# Mutating an antibody Fv against a thiamine-binding domain protein

The target was a bacterial thiamine-binding protein domain-containing protein.

Target sequence: MLAEFSIIPIGVGSSIGDQLAIALKIVDESGMPYKVNPMGTVVEGEWDNIMNLIKQCRDEVMKKGDRVIISITIDDRKGKQNRIEEKVASVEKRIGKILKK

Starting Fv, with each chain numbered sequentially: VH: EVQLVQSGAEVKKPGSSVKVSCKASGGSLSKYRISWVRQAPGQGLEWMGAIFPRLKQINYAQKFQGRVTITADESTSTAYMELSSLRSEDTAVYYCARTSGGSHTLAYWGQGTLVTVSS VL: NFMLTQPHSVSESPGKTVTISCTRSSGSIGDNKIQWYQQRPGSAPTTVIYEDNKRPSGVPDRFSGSIDSSSNSASLTISGLKTEDEADYYCQSYDRSKMNFIFGGGTKLTVL

Predicted structure:
Amino acid sequence: MLAEFSIIPIGVGSSIGDQLAIALKIVDESGMPYKVNPMGTVVEGEWDNIMNLIKQCRDEVMKKGDRVIISITIDDRKGKQNRIEEKVASVEKRIGKILKK
Amino acid sequence: EVQLVQSGAEVKKPGSSVKVSCKASGGSLSKYRISWVRQAPGQGLEWMGAIFPRLKQINYAQKFQGRVTITADESTSTAYMELSSLRSEDTAVYYCARTSGGSHTLAYWGQGTLVTVSS
Amino acid sequence: NFMLTQPHSVSESPGKTVTISCTRSSGSIGDNKIQWYQQRPGSAPTTVIYEDNKRPSGVPDRFSGSIDSSSNSASLTISGLKTEDEADYYCQSYDRSKMNFIFGGGTKLTVL
Repeated sequence: MLAEFSIIPIGVGSSIGDQLAIALKIVDESGMPYKVNPMGTVVEGEWDNIMNLIKQCRDEVMKKGDRVIISITIDDRKGKQNRIEEKVASVEKRIGKILKK
Repeated sequence: EVQLVQSGAEVKKPGSSVKVSCKASGGSLSKYRISWVRQAPGQGLEWMGAIFPRLKQINYAQKFQGRVTITADESTSTAYMELSSLRSEDTAVYYCARTSGGSHTLAYWGQGTLVTVSS
Repeated sequence: NFMLTQPHSVSESPGKTVTISCTRSSGSIGDNKIQWYQQRPGSAPTTVIYEDNKRPSGVPDRFSGSIDSSSNSASLTISGLKTEDEADYYCQSYDRSKMNFIFGGGTKLTVL
């Protein structure tokens, strides 16, 4: 299962970067496959793994603020593992070229 | 300082099961990956699987899939490894080991638990 | 998963330098960080190098780690070899895609 998520703290002004760094450290230390993108972070895992990871990120961010907006998009396919690299590779096969990653 | 204390040595018969415990003192297990690694006499280290309790994440090495069950009790800071359908080649020292943050280093190791499988 | 291959044994005299190799079978050695553990007889392993080249507190600076992309290998180097360095040494990596810990077969270091 793939999930792309973002956590946006509200009312923290210029310290948003510090709170995002806390969340990304948690993602990295989880040991799960991930990729950081400009608009969010993609993670590969099972439902409970991903939801508990996002909850841990939310809990740490909320220690320094009162409000967050969390956006989550999930690609969940029955009987098939969604791998970050395989999704991009499938597109590259169809168009016959290597994409910038 | 985290210390991992494992349950004592066990003697088992072929076909039975063993459950080894690993209790953390001086720290929590919930925010870290706990691995189980065994070592047969005169042999190298063999990773069996791991649990990340906070993430409800459990992974097994393919060799042990179907025979090993790894669990954790966060309220007692204790991890467990159960190996079923024991054979003589399962005779080994079984270690638990905890990662530290920022890396996938097994930074803290238990003292080891000798499991002997004999008729 | 990939495999990590180590020499079965190495030996060297006190005061000299020894290098233990750890070769990755598939994918790049640089894709995942390499750890090194020391294990003395009857004891649990202890970390001597983590994240390719970092030393935990209390590990002497005569222990060093390095990566060689051309041979697709990692190396543990022990300079100023002492008799207490006689032990088994294991390299280890983490396959993030499979979420598995991968150990090398181990190397017995003899100090003559």

None of these antibodies was made or assayed, so every structure and binding effect below is a prediction.

## Round 1

Mutating heavy leucine 55 to proline and light serine 97 to lysine was predicted to diminish binding sharply. Heavy Leu55, in CDR-H2, had rested against target Ser30, Asn52 and Leu53, with its backbone hydrogen-bonded to target Asn49. Light Ser97, in CDR-L3, had only grazed target Pro33 and Arg83.

The variant could not be placed reliably on the target. Proline may have distorted its loop, and lysine may have been repelled by target Arg83, but the effects could not be separated. The starting design remained the running best.

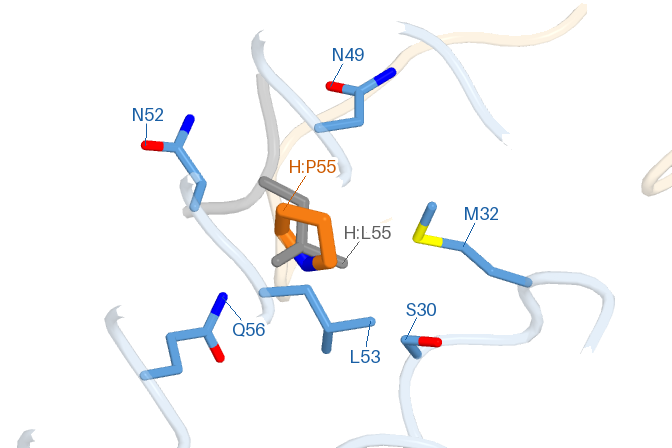
Heavy leucine 55 to proline, with the old side chain in gray, the new one in orange, and target residues including Ser30, Asn49, Asn52 and Leu53 in blue. In every panel, a dashed line is a polar contact in that particular model; the discussion ignores those that don't recur across predictions.

## Round 2

Light arginine 96 to lysine was predicted to diminish binding greatly. From CDR-L3, the arginine had formed a salt bridge with target Asp28, hydrogen-bonded to the backbone of target Asp28 and Met32, and lain along target Gly31 through Tyr34.

With lysine, no dependable binding mode emerged. Because the charge was preserved, this site probably needed the flat guanidinium group, which can donate hydrogen bonds in several directions. The mutation was dropped.

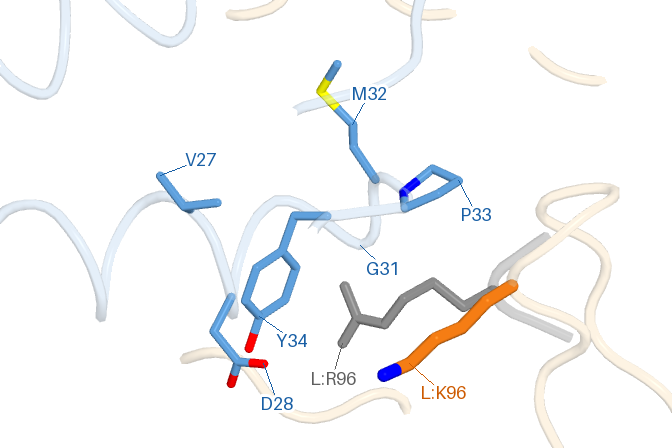
Light arginine 96 to lysine, overlaid on the earlier design's pose beside target Asp28 and Gly31 through Tyr34.

## Round 3

Changing heavy glycine 101 to glutamate left predicted binding about the same. The CDR-H3 glycine had brushed target Glu29, and the glutamate found no lasting partner. Elsewhere, heavy Arg54 gained a salt bridge with target Glu60, while heavy Leu55 and Gln57 lost contacts with target Asn49. These and other shifts may have cancelled out, and the running best stood.

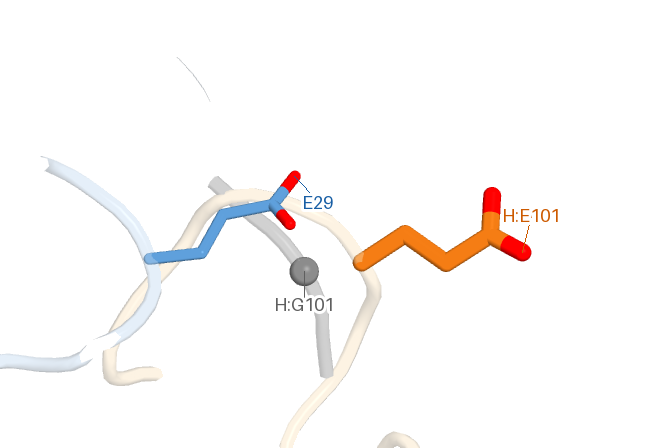
Heavy glycine 101 to glutamate, shown with target Glu29.

## Round 4

The mutation of heavy phenylalanine 52 to isoleucine was predicted to diminish binding severely. The ring had leaned on target Ser30, and without it the position of the antibody was uncertain. That modest contact hardly explained so large a loss. Perhaps the ring also supported the shape of CDR-H2 in a way that a branched aliphatic side chain could not. Phenylalanine stayed.

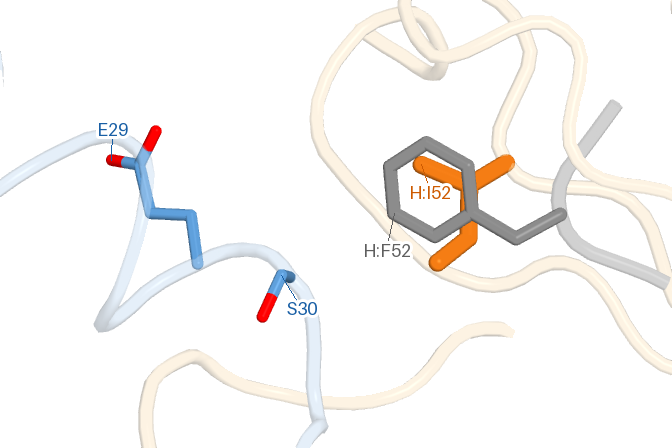
Heavy phenylalanine 52 to isoleucine, next to target Glu29 and Ser30.

## Round 5

Together, light arginine 96 to isoleucine and light methionine 99 to leucine were predicted to diminish binding greatly. The methionine had sat against target Met32 and Pro33, within the stretch held by the arginine. No trustworthy complex was obtained for the variant.

Isoleucine can supply neither a salt bridge nor side-chain hydrogen bonds, which made it the likelier cause in view of round 2, although the leucine was never assessed alone. Neither mutation was kept.

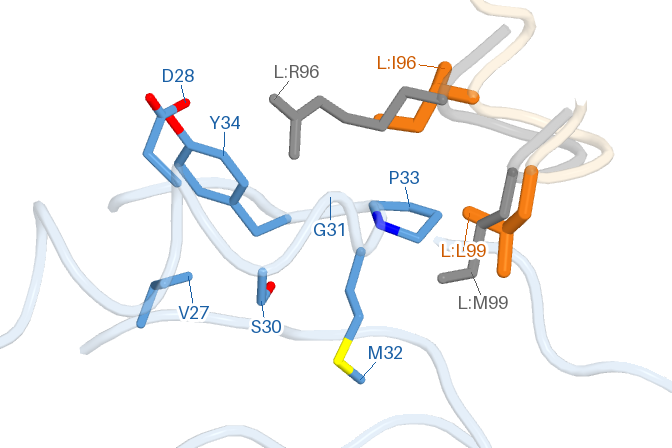
Light arginine 96 to isoleucine and methionine 99 to leucine, overlaid on the earlier design's pose near target Asp28, Met32 and Pro33.

## Round 6

Heavy glycine 102 to serine, paired with light serine 97 to threonine, had no appreciable effect on predicted binding. The backbone of heavy Gly102 had hydrogen-bonded to target Glu29, whereas its replacement only skimmed target Asp28 and Glu29. Light Thr97 stayed at the fringe, near target Pro33. The lost hydrogen bond therefore seemed dispensable, but the pair offered no advantage and was set aside.

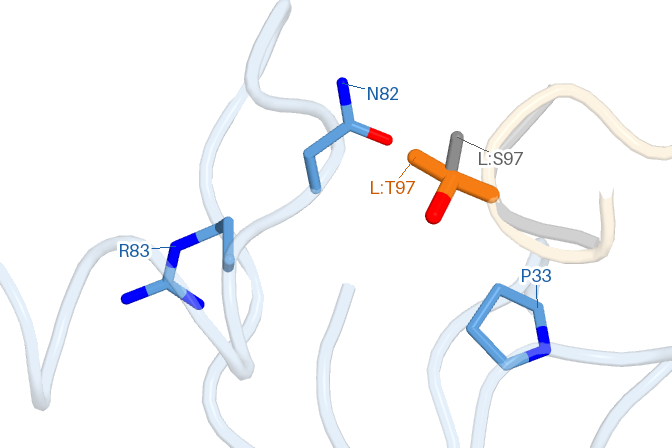
Light serine 97 to threonine, with target Pro33, Asn82 and Arg83.

## Round 7

Heavy tyrosine 32 to histidine was predicted to boost binding. Neither residue at this CDR-H1 position made sustained contact with the target, and the gains appeared in other loops. Heavy His104, in CDR-H3, settled against target Gly31 and hydrogen-bonded to its backbone, while the backbone of light Ser97 bonded to target Arg83.

The effect was presumably indirect, perhaps because the smaller ring let CDR-H3 sit differently. This variant became the running best.

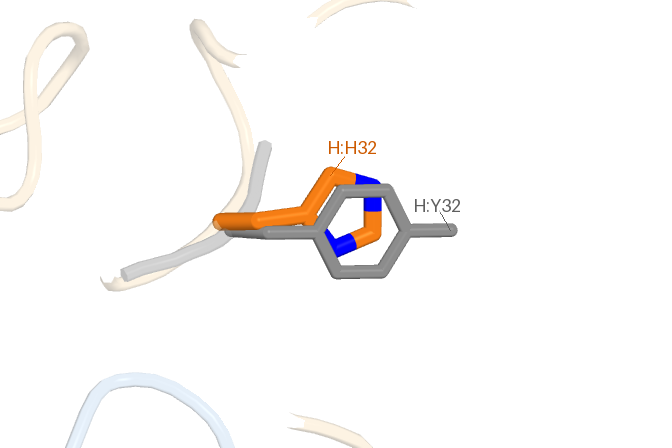
Heavy tyrosine 32 to histidine, with no target residue near enough to be drawn.

## Round 8

Combining heavy phenylalanine 52 to glutamate with heavy leucine 55 to isoleucine was predicted to diminish binding. The glutamate gave up the ring's contact with target Ser30. The isoleucine kept most of the leucine's interactions, including the backbone bond to target Asn49, but traded target Ser30 for Met32. Heavy Arg33 and His104 also lost their hydrogen bonds to the backbone of target Ser30 and Gly31, respectively.

The result fitted a preference for a ring at heavy 52, though the contacts did not show why the loss was milder than in round 4. Both mutations were discarded.

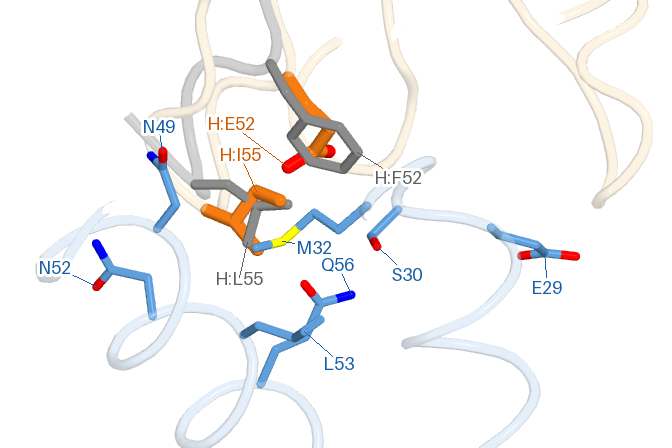
Heavy leucine 55 to isoleucine and phenylalanine 52 to glutamate, among target residues including Ser30, Met32, Asn49 and Leu53.

## Round 9

Heavy arginine 54 to tyrosine and light serine 97 to arginine were jointly predicted to boost binding. Heavy Arg54 had made only glancing contact with target Asn52 and Gln56. The tyrosine lay against target Ile26 and Gln56 and hydrogen-bonded to target Gln56 and Glu60. Light Arg97 replaced the serine's backbone bond to target Arg83 with salt bridges to target Glu44 and Glu85, while lying against the like-charged target Arg83.

Nearby, heavy Arg33 and Gln57 gained bonds to the target backbone, while heavy Phe52 and Leu55 lost some contacts. A ring with a hydroxyl plausibly suited the partly polar helical surface, and the acidic partners may have offset the repulsion at light 97. Either mutation could have driven the gain, and both entered the running best.

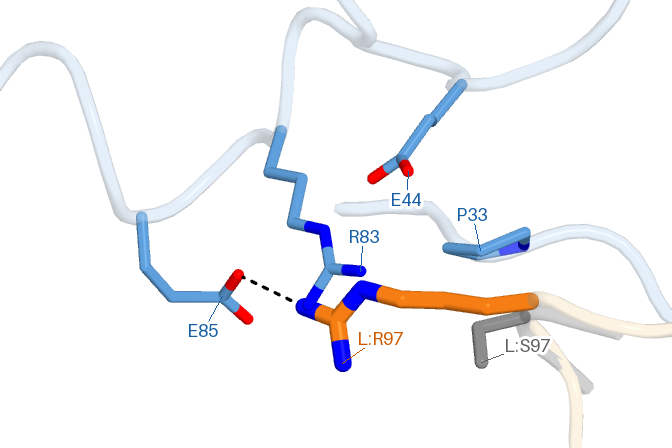
Light serine 97 to arginine, with the old binder overlaid on the new pose beside target Pro33, Glu44, Arg83 and Glu85.

## Round 10

Mutating heavy leucine 29 to phenylalanine and heavy phenylalanine 52 to tyrosine was predicted to boost binding. Heavy 29, in CDR-H1, had no persistent target contact before or after. Heavy Tyr52 remained loosely beside target Glu29 and Ser30 and just reached target Gln56.

Heavy Tyr54 now met target Asn52 through packing and a backbone hydrogen bond, and heavy Leu55 recovered its backbone bond to target Asn49. A close approach between heavy Lys31 and target Lys63 disappeared, as did the bonds from heavy Arg33 to target Glu29 and from heavy Tyr54 to target Gln56. Better seating of CDR-H2 and less repulsion could explain the gain, though neither mutation was isolated. Both were carried forward.

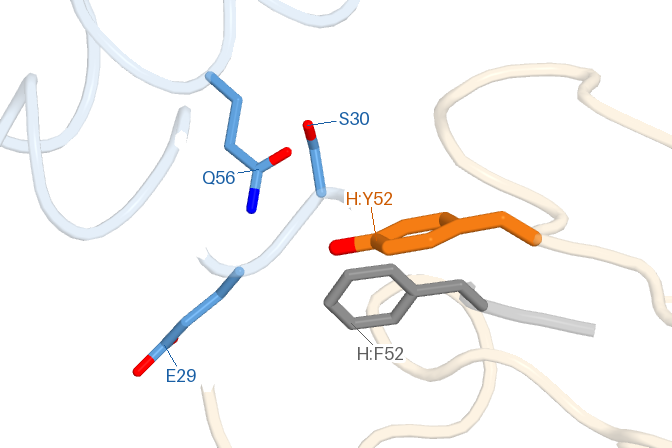
Heavy phenylalanine 52 to tyrosine, alongside target Glu29, Ser30 and Gln56.

## Round 11

The pairing of heavy tyrosine 54 to glutamine with heavy lysine 56 to threonine was predicted to diminish binding sharply. The glutamine touched and hydrogen-bonded to target Gln56 but lacked the tyrosine's hold on target Asn52. The threonine kept the backbone bond to target Asn49 and bonded to target Asn52, yet lost the lysine's contact with target Asp48.

New hydrogen bonds apparently could not make up for losing the ring, the long positive side chain beside an aspartate, or both. The running best was unchanged.

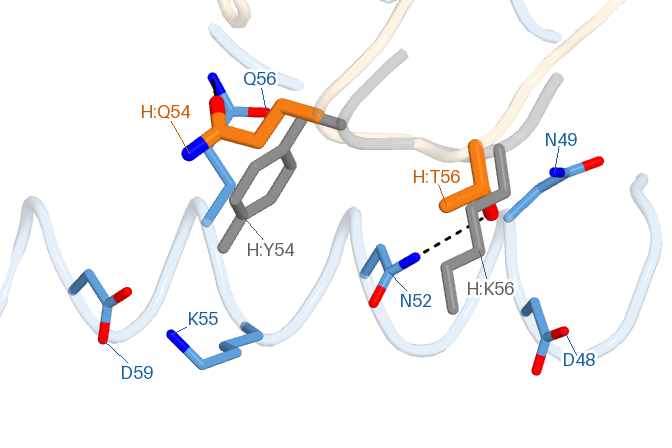
Heavy tyrosine 54 to glutamine and lysine 56 to threonine, facing target residues including Asp48, Asn49, Asn52 and Gln56.

## Round 12

Heavy lysine 56 to asparagine, with heavy glycine 102 to histidine, was predicted to diminish binding greatly. The asparagine lost the lysine's contacts with target Asp48 and Asn49 and merely grazed target Asn52. The histidine, like the glycine in the running best, was marginal to the interface.

Heavy Tyr54 exchanged target Asn52 for Ile26 and Glu60, and heavy Leu55 lost its bond to target Asn49. With round 11, this suggested that heavy Lys56 helped to seat CDR-H2, although losing a flexible glycine might also have mattered. Neither mutation was retained.

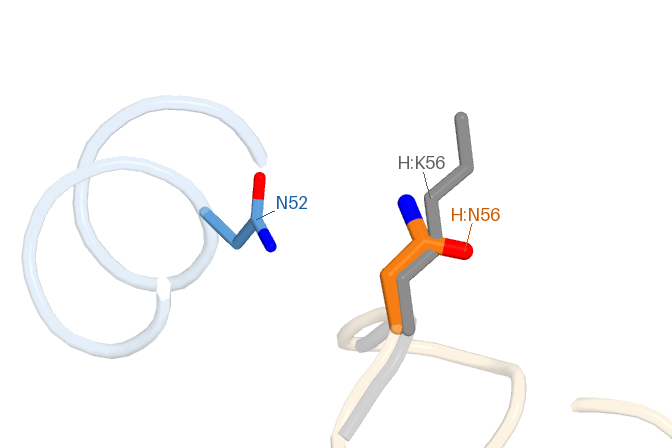
Heavy lysine 56 to asparagine, with the old binder overlaid on the new pose near target Asn52.

## Round 13

Changing light tyrosine 94 to histidine and light arginine 96 to serine was predicted to diminish binding severely. The tyrosine had pressed against target Gly31 and hydrogen-bonded to its backbone, while the histidine made no stable contact. The serine kept only a faint touch on target Gly31 and Pro33.

The antibody shifted on the target, and CDR-H2 lost its backbone bonds to target Asn49 and Asn52. The shorter side chains probably could not reach the backbone of the target loop. The running best stayed in place.

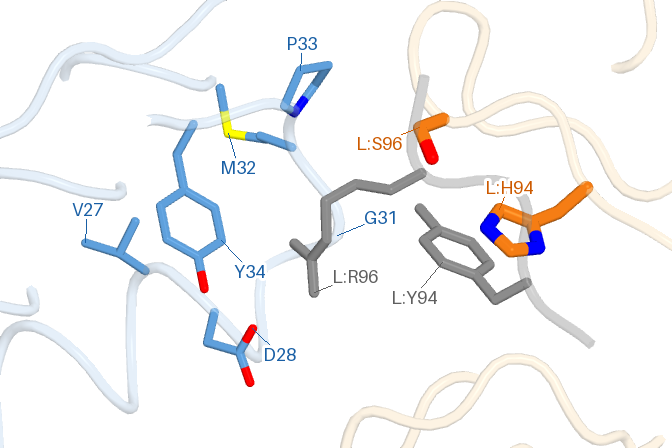
Light arginine 96 to serine and tyrosine 94 to histidine, with target Val27, Asp28 and Gly31 through Tyr34.

## Round 14

On its own, light arginine 96 to tryptophan was predicted to diminish binding steeply. The indole rested on target Pro33 but reproduced neither the salt bridge nor the bonds to the target backbone. Heavy Lys31 gained a salt bridge with target Glu60, heavy Arg33 switched from target Ser30 to Glu29, and heavy Tyr54 let go of target Asn52.

Bulk alone seemed no more able to replace arginine than charge alone had been, and the mutation was rejected.

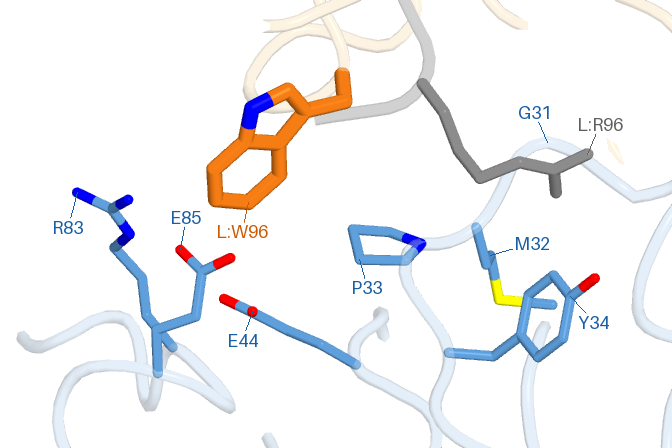
Light arginine 96 to tryptophan, near target residues including Gly31, Met32, Pro33 and Tyr34.

## Round 15

Light arginine 97 to tyrosine was predicted to diminish binding. In the running best, the arginine had formed a salt bridge with target Glu85 while sitting close to target Arg83. The tyrosine removed that repulsion, lay against target Pro33 and Asn82, and offered target Glu85 a neutral hydrogen bond.

Meanwhile, heavy Tyr54 gained contacts with target Ile26, Gln56 and Glu60, and CDR-H2 lost its backbone bonds to target Asn49 and Asn52. The missing salt bridge, this rearrangement or both may have caused the decline. Arginine was kept.

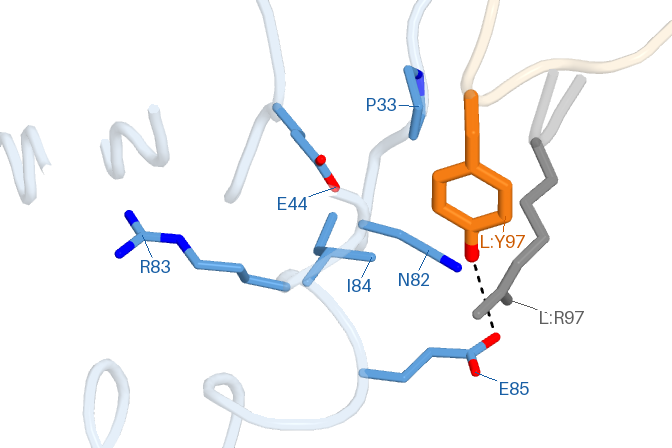
Light arginine 97 to tyrosine, among target residues including Pro33, Asn82, Arg83 and Glu85.

## The final design and what the predictions favored

The best design overall came from round 10 and had a confidently modelled interface. It carried heavy leucine 29 to phenylalanine, tyrosine 32 to histidine, phenylalanine 52 to tyrosine and arginine 54 to tyrosine, plus light serine 97 to arginine. Together, these were predicted to boost binding greatly over the start.

Final Fv: VH: EVQLVQSGAEVKKPGSSVKVSCKASGGSFSKHRISWVRQAPGQGLEWMGAIYPYLKQINYAQKFQGRVTITADESTSTAYMELSSLRSEDTAVYYCARTSGGSHTLAYWGQGTLVTVSS VL: NFMLTQPHSVSESPGKTVTISCTRSSGSIGDNKIQWYQQRPGSAPTTVIYEDNKRPSGVPDRFSGSIDSSSNSASLTISGLKTEDEADYYCQSYDRRKMNFIFGGGTKLTVL

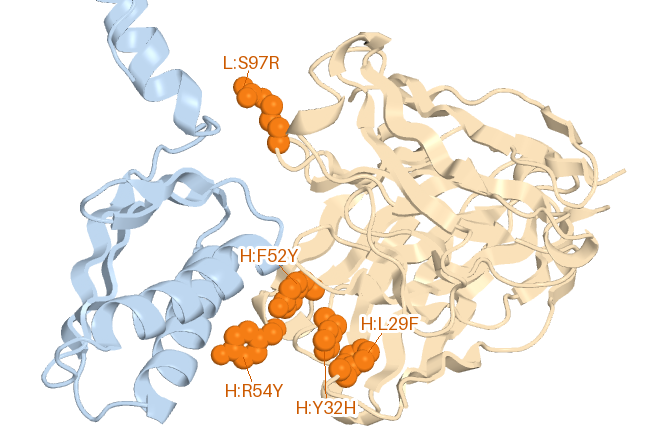
The whole final complex, with the target in pale blue, the binder in pale orange, and the side chains that differ from the start as orange spheres.

The predictions favored a binder that held both the target segment from Asp28 to Tyr34 and the target helix from Asp48 to Gln56. On the former, the clearest requirement was arginine at light 96, which combined a salt bridge, bonds to the target backbone and packing. Light Tyr94 and Met99 and heavy Arg33 and His104 surrounded the same segment. Next door, the favored residue at light 97 was an arginine able to reach target Glu85.

In CDR-H2, the predictions favored aromatic rings at heavy 52 and 54, leucine at heavy 55 and lysine at heavy 56, with the loop's backbone bonded to target Asn49 and Asn52, though most of this evidence came from paired mutations. They also preferred histidine to tyrosine at heavy 32, outside the direct contacts.

The changes to avoid, by these predictions, were replacing light Arg96 even with lysine, removing the ring at heavy 52, and exchanging the salt bridge of light Arg97 for a neutral contact. Less certainly, they also argued against proline at heavy 55 and shorter polar side chains at heavy 54, heavy 56 or light 94.